# A nanobody against a DeoR-like helix-turn-helix protein

A leucine on the target's first helix offers a hydrophobic foothold in a site otherwise rich in charged and polar side chains. The target is a DeoR-like protein with a helix-turn-helix domain from Bacteroidota, possibly just one domain of it, and the binder is a 114-residue nanobody.

Target sequence: MLKGERQALILSKLQEDKKVLSSDLSMQLNVSEDTIRRDLKELASEGKLLKVHGGAIITSQNLYAYKENEIYDHDKKL

Starting nanobody: QVQLVESGGGLVQAEGSLRLSCLVSGDGVRLLLAGWYRQAPGKQREFVARIWVNGSTEYADSVRGRFTISKDNSKKTLYLQMGSLQPEDTAVYYCRLTFRGDYWGQGTQVTVSS

Structure prediction before any mutation:
């Protein structure tokens, strides 16, 4: 699984659940918790989530704007 | 280009069953995170069920024990087996795929009569 694909899955779960746990993501995505922690750090540095102990929570940042950047050459309907 | 096509909807009596299918097409597409959502008239679209790349499943409380999500990766097909259907399950059911982007089907109508 490519890093970009994995991070898109993390953000999808976060938008739905408003919070995510590193242990849950590690199991669901078949990767180490260290890999998830690195992903969460990178996404937080980009302002896409807020890191908390053991996971992350949603920011006020618009997830629609993130999806626009990831799929910019697609039809704007999602 | 990724396309999702739902089928299997229809009219069914209460306590009945239906099986929905979602055929996914597109070069290199993989069923990484796939799910079903539904929207009743005048309501917001709501989560029903999803299945992760590791095969684990999650369900809305309202359907747990009655609905079963599954997938066939070789056929690029997502399924929803719906049992013990009630009038409150009446909605347009949509399949969704998260794979590099977020993709939705056009929906299939499920109508449960009392």
């Amino acid at each position: 699984m490519l890093k970009g694909e994995r991070q898109a899955l993390i953000l999808s779960k976060l938008q739905e659940d408003k919070k995510v746990l590193s242990s849950d993501l590690s199991m669901q995505l078949n990767v180490s918790e260290d890999t998830i922690r690195r992903d969460l750090k990178e996404l937080a540095s980009e302002g896409k989530l807020l890191k908390v102990h053991g996971g992350a929570i949603i920011t006020s940042q618009n997830l629609y704007a993130y999806k626009e950047n990831e799929i910019y050459d697609h039809d704007k309907k999602l | 280009q990724v396309q999702l096509v739902e089928s299997g909807g229809g009219l069914v009596q209460a306590e009945g069953s239906l099986r929905l299918s979602c055929l996914v097409s597109g070069d290199g597409v993989r069923l990484l995170l796939a799910g079903w959502y539904r929207q009743a008239p005048g309501k917001q679209r709501e989560f029903v069920a999803r299945i992760w790349v590791n095969g684990s499943t999650e369900y809305a409380d309202s359907v747990r024990g009655r609905f079963t999500i599954s997938k066939d990766n070789s056929k690029k097909t997502l399924y929803l087996q719906m049992g013990s259907l009630q009038p409150e399950d009446t909605a347009v059911y949509y399949c969704r795929l998260t794979f590099r982007g977020d993709y939705w089907g056009q929906g299939t109508q499920v109508t449960v009569s009392s």

Numbering is sequential along each chain and follows no antibody scheme. All structures and effects here come from computation, and none from experiment. Each trial applies one or more swaps to the incumbent, the best design so far.

## The first helix and its charges

Trial 1 combines L33I in CDR1 with R100P in CDR3, and predicted affinity decreases as a result. L33 rests on target L9, while R100 forms a salt bridge with target E5. The variant has no reliable pose. Proline cannot keep that bridge, but either swap could be responsible.

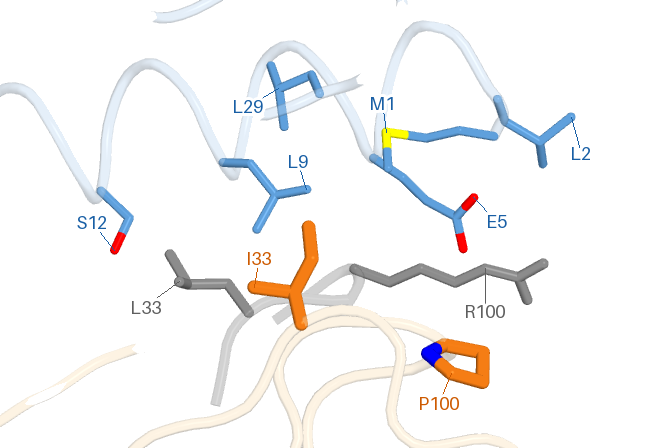
L33I and R100P near target E5 and L9, with old side chains gray, new ones orange and target residues blue. Only one of the repeated predictions is pictured each time, with dashes for its possible hydrogen bonds; the discussion ignores those that don't recur across predictions.

Trial 2 is R50Q in CDR2, which makes the modelled interaction weaker than the incumbent's. R50 pairs with target D17 but also lies near the positive target K13. Glutamine removes both attraction and repulsion, and the pose becomes uncertain, suggesting that the attraction matters more.

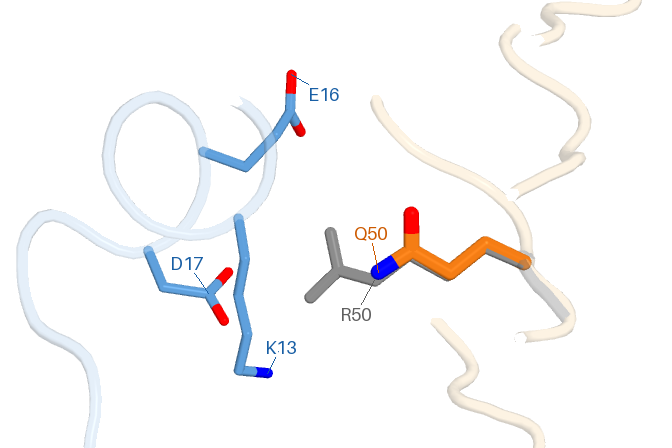
R50Q laid onto the earlier pose, beside target K13, E16 and D17.

In trial 3, R96I in CDR3 weakens predicted binding. The arginine forms a salt bridge with target E16, and with isoleucine no dependable pose emerges. A hydrocarbon side chain is probably a poor partner for this carboxylate.

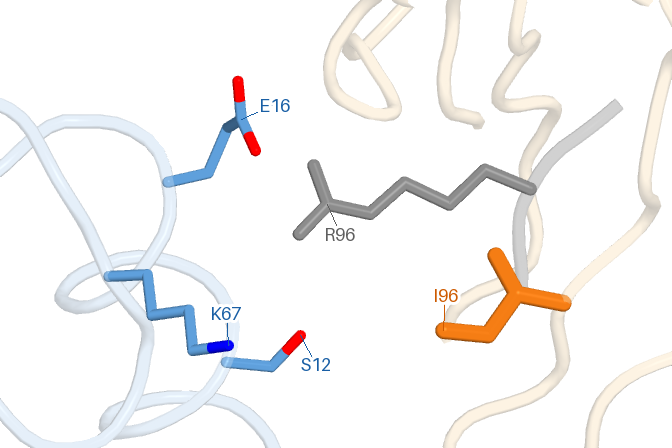
R96I with target S12 and E16.

Upon E58Y in CDR2, trial 4, the complex is expected to form less readily. E58 bridges to target K13, despite the like charge of target D17 nearby. The tyrosine variant cannot be placed with confidence, plausibly because it gives up that ion pair.

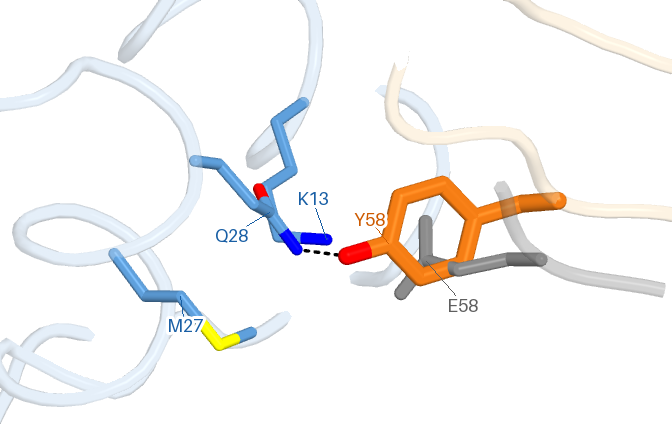
E58Y with target K13, M27 and Q28.

## The CDR2 face and its neighbours

Trial 5 brings together W52L and N54T in CDR2 and G101M in CDR3, which confer diminished predicted binding. W52 covers target K13, Q28 and L29. N54 hydrogen-bonds to the backbone of target M27, and G101 has no lasting contact. With no trustworthy pose, the loss cannot be assigned to one swap. The starting design remains the incumbent.

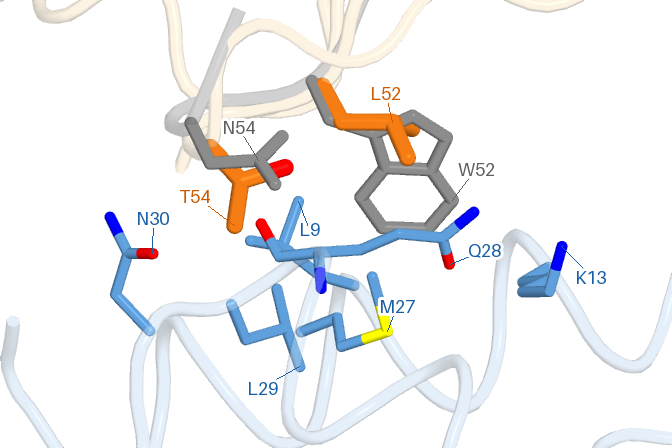
W52L and N54T laid onto the earlier pose, near target K13, M27, Q28 and L29.

Trial 6 makes L32Y and A34L in CDR1 along with R96K, and computed affinity increases. Y32 keeps the leucine's contacts with target M1, E5 and L9 and adds a hydrogen bond to E5. K96 preserves the bridge to target E16, while position 34 has no steady contact before or after. The new hydrogen bond is an appealing explanation, though it is not isolated. All three swaps carry forward.

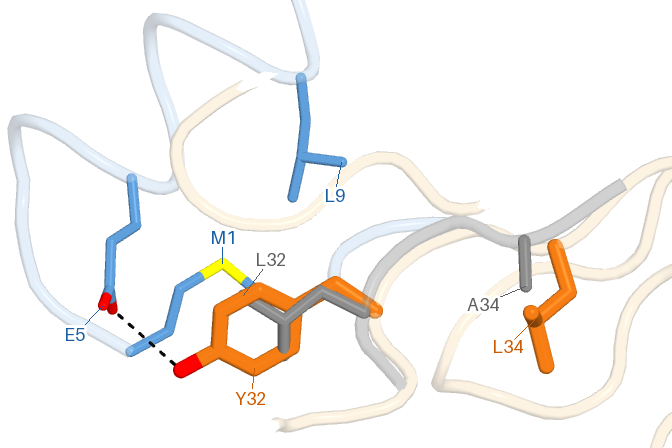
L32Y and A34L with target M1, E5 and L9.

In trial 7, E58D and K96R make the predicted interaction weaker. R96 still pairs with target E16, but the shorter D58 only grazes target K13 and Q28 and loses the salt bridge to K13. Binder R50 also loses a bridge to E16 that it makes in the incumbent. Position 58 seems to need reach as well as charge.

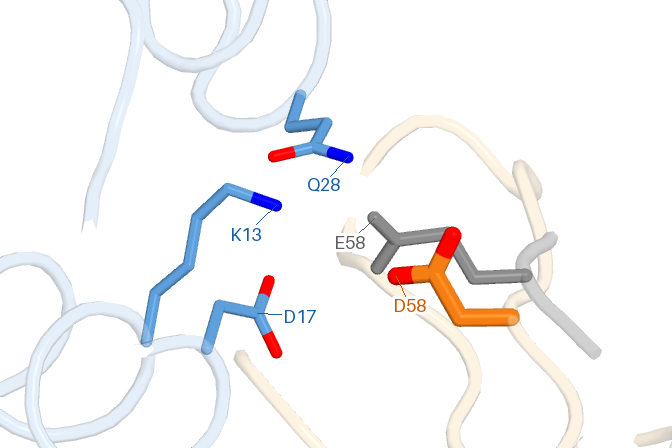
E58D with target K13, D17 and Q28.

Trial 8, N54S, greatly improves predicted binding. Serine keeps the hydrogen bond to the backbone of target M27 and adds one to the backbone of target Q28. Binder S56 now also settles against Q28. The small hydroxyl side chain probably lets the loop fit more closely at this helix end. The variant becomes the incumbent.

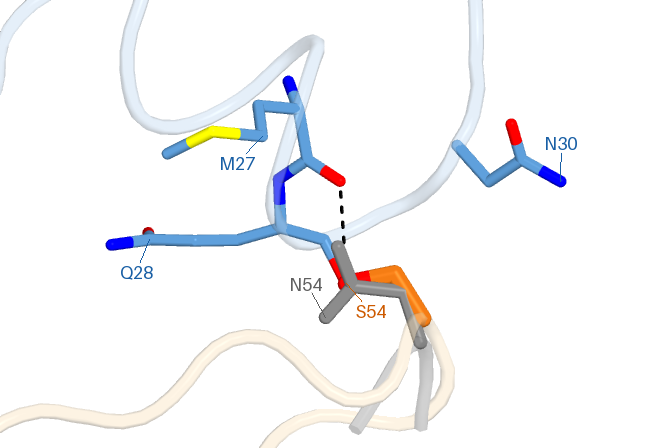
N54S with target M27, Q28 and N30.

With S54I, E58D and the CDR3 swap F99T in trial 9, the modelled complex forms far less readily. No reliable pose results. Isoleucine lacks the hydroxyl of S54, and aspartate shortens E58, which by now both bridges to target K13 and hydrogen-bonds to target Q28. F99 only skims target E5, so the first two swaps are the likelier causes.

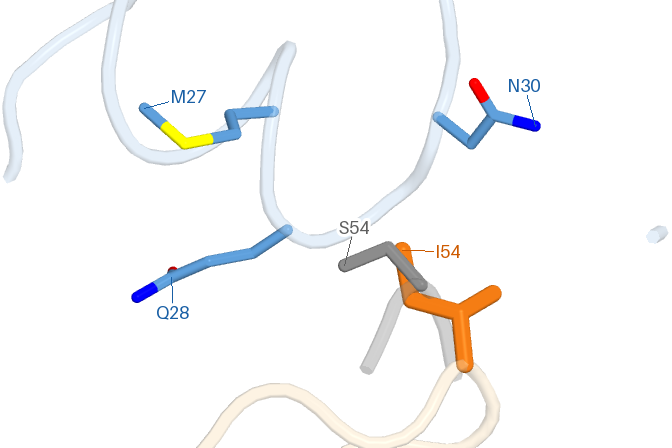
S54I with target M27, Q28 and N30.

Judged against the incumbent, Y32V and W52V in trial 10 confer sharply diminished predicted binding. The pose is unresolved. Valine presumably covers much less than either ring, Y32 over target M1, E5 and L9 or W52 over target K13, Q28 and L29.

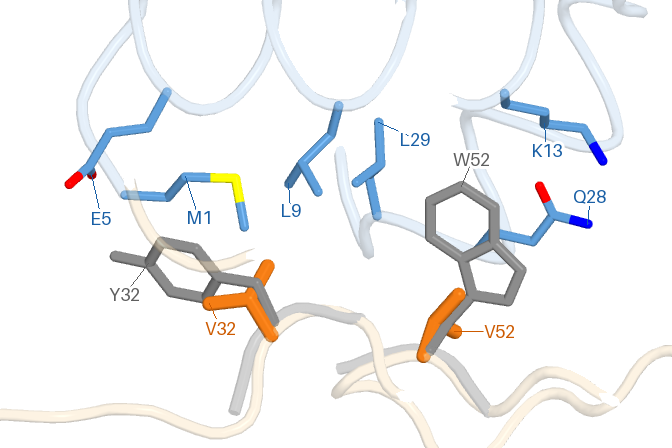
Y32V and W52V laid onto the earlier pose, with target M1, E5, L9, K13, Q28 and L29.

## CDR3 along the first helix

As a result of T98F in trial 11, predicted affinity decreases. T98 touches target L9, and phenylalanine extends the contact to target A8 and S12. Binder W52 gains contact with L9 while Y32 loses it. The bulky ring may disturb its neighbours, so covering more surface need not mean a better fit.

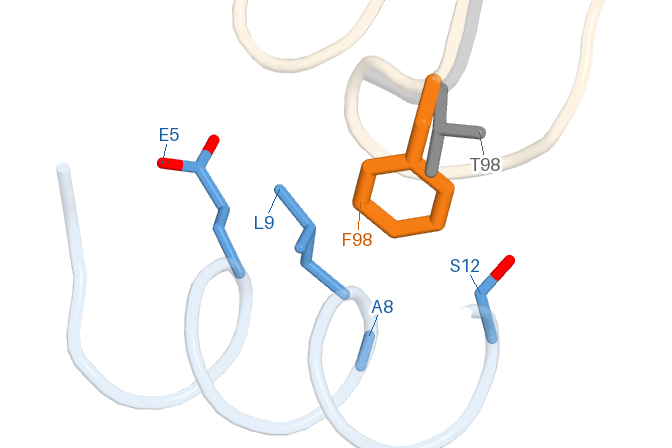
T98F with target E5, A8, L9 and S12.

Trial 12 pairs K96R with F99Y, leaving the modelled interaction neither clearly stronger nor weaker. Either basic residue bridges to target E16, and either ring merely brushes target E5. This suggests that E58D accounts for the loss in trial 7. The incumbent stays.

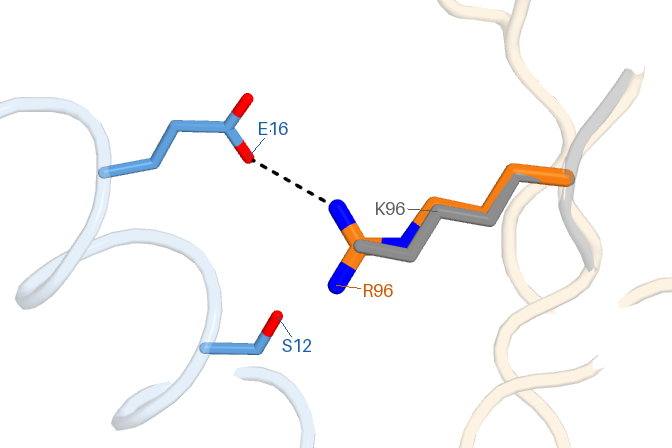
K96R with target S12 and E16, the old binder laid onto the new pose.

In trial 13, T98N and D102T in CDR3 improve predicted binding. N98 trades the threonine's contact with target L9 for a hydrogen bond to target S12. D102 grazes S12, whereas T102 has no steady contact. A modest polar side chain seems to suit position 98, although removing the charge at 102 may also contribute. Both swaps join the incumbent.

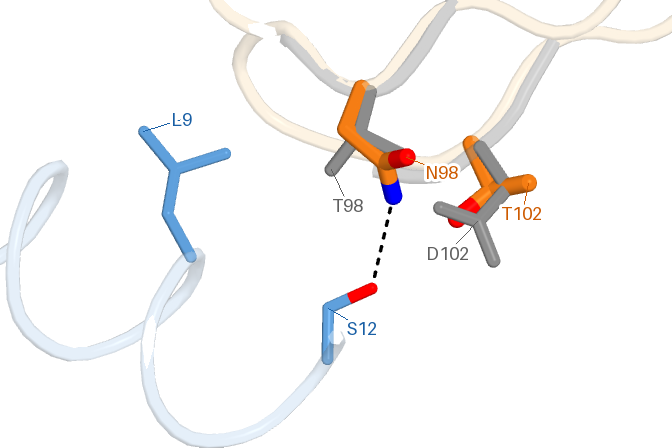
T98N and D102T with target L9 and S12, the old binder laid onto the new pose.

## The aromatic positions and their surroundings

Upon Y32N and R100H in trial 14, the complex is expected to form much less readily. N32 still touches target M1 and L9 but loses target E5. H100 replaces the salt bridge to E5 with a hydrogen bond, and the pose shifts. Loosening the hold on E5 from both sides is the likely cost.

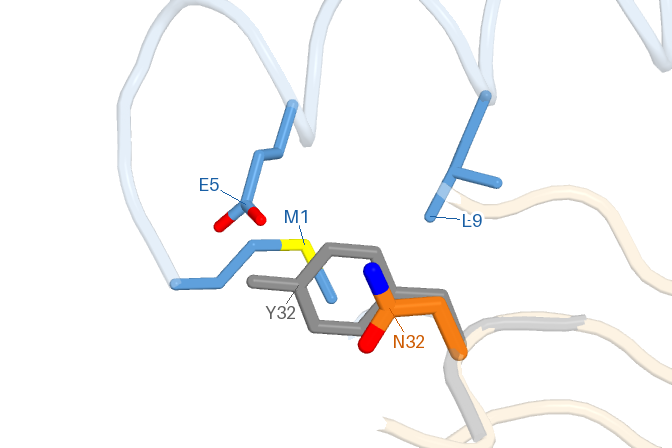
Y32N with target M1, E5 and L9, the old binder laid onto the new pose.

Trial 15 combines Y32R with V53Y and S54E in CDR2, conferring greatly diminished predicted binding. The variant cannot be placed reliably. It removes the ring at 32 and enlarges V53, which sits against target M1. It also puts a carboxylate where S54 bonds to the target backbone, a plausible mismatch if carbonyl oxygens face it. The effects cannot be separated.

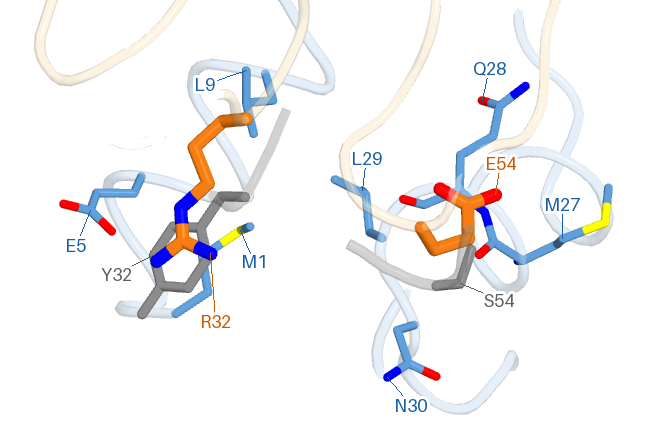
Y32R and S54E with target M1, E5, L9, M27, Q28 and L29.

As a result of W52D in trial 16, computed affinity decreases steeply. No dependable pose remains. This lone swap suggests that a small charged group cannot replace the broad ring lying over target L29 and the side chains of target K13 and Q28, even with that lysine close by.

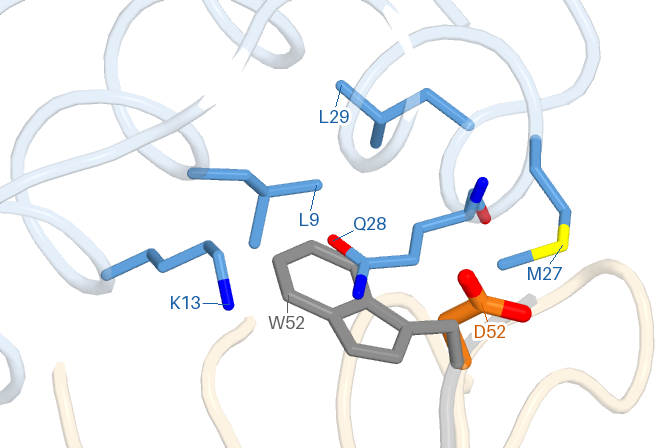
W52D laid onto the earlier pose, near target K13, Q28 and L29.

In trial 17, W52L and R100D make the predicted interaction far weaker than the incumbent's. L52 reaches only target Q28, and D100 hardly meets target E5, whose charge it now shares. The pose shifts, and binder V53 gains a backbone hydrogen bond with Q28. That apparently does not repay the losses, which include the bonds from S54 to the target backbone and the contact of S56 with Q28.

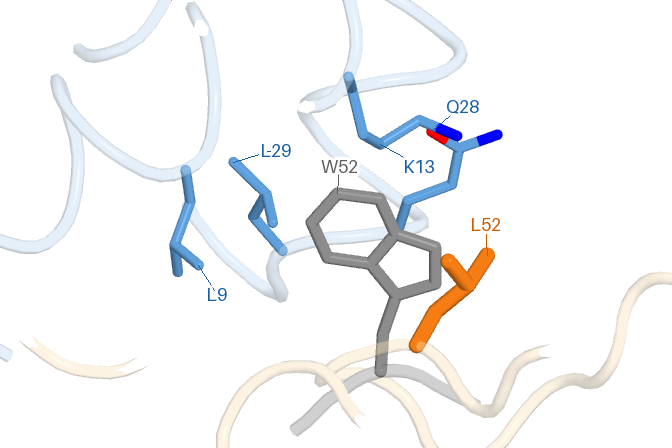
W52L with target L9, K13, Q28 and L29.

Trial 18, with R50H, W52Y and K96R, greatly weakens predicted binding. The pose is uncertain. Histidine, shorter and mostly neutral, is unlikely to keep the bridges from R50 to target E16 and D17, and tyrosine offers less surface than tryptophan. Since K96R appears tolerated in trial 12, suspicion falls on the other two.

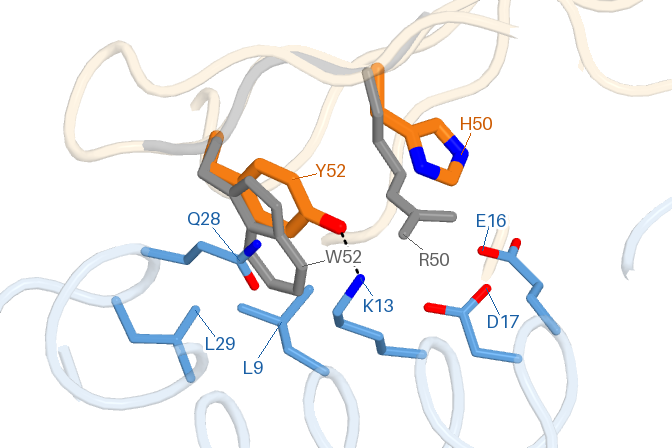
W52Y and R50H with target K13, E16, D17, Q28 and L29.

## The whole interface

The best design is the one from trial 13, carrying L32Y, A34L, N54S, R96K, T98N and D102T. Its modelled interface is confident, and it is predicted to bind far better than the start.

Final nanobody: QVQLVESGGGLVQAEGSLRLSCLVSGDGVRLYLLGWYRQAPGKQREFVARIWVSGSTEYADSVRGRFTISKDNSKKTLYLQMGSLQPEDTAVYYCKLNFRGTYWGQGTQVTVSS

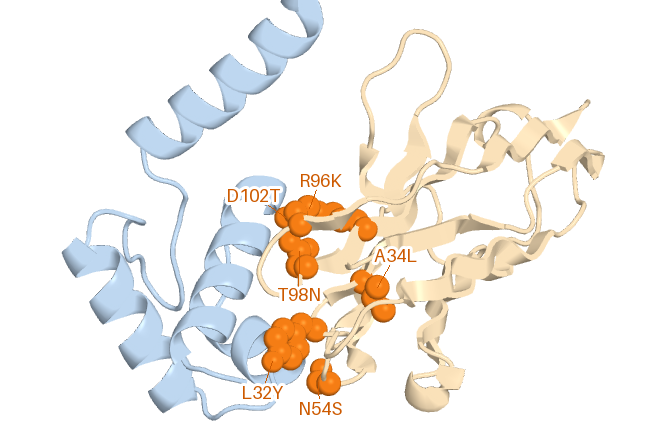
The final complex, target pale blue and binder pale orange, with side chains that differ from the start as orange spheres.

The predictions favor matched charges along the target's first helix. Binder R100 meets E5, lysine or arginine at 96 meets E16, R50 meets E16 and D17, and a full-length glutamate at 58 reaches K13. Framework Y37 also hydrogen-bonds to E16, though it is never varied.

They also favor two aromatic covers: binder Y32 over target M1, E5 and L9, and W52 over target K13, Q28 and L29. Modest polar side chains complete the fit, with serine at 54 against the target backbone at M27 and Q28, and asparagine at 98 beside target S12.

The changes to avoid, by these predictions, are removing the salt bridges, shortening E58, shrinking either ring, and adding bulk at 98 or, less certainly, at 54.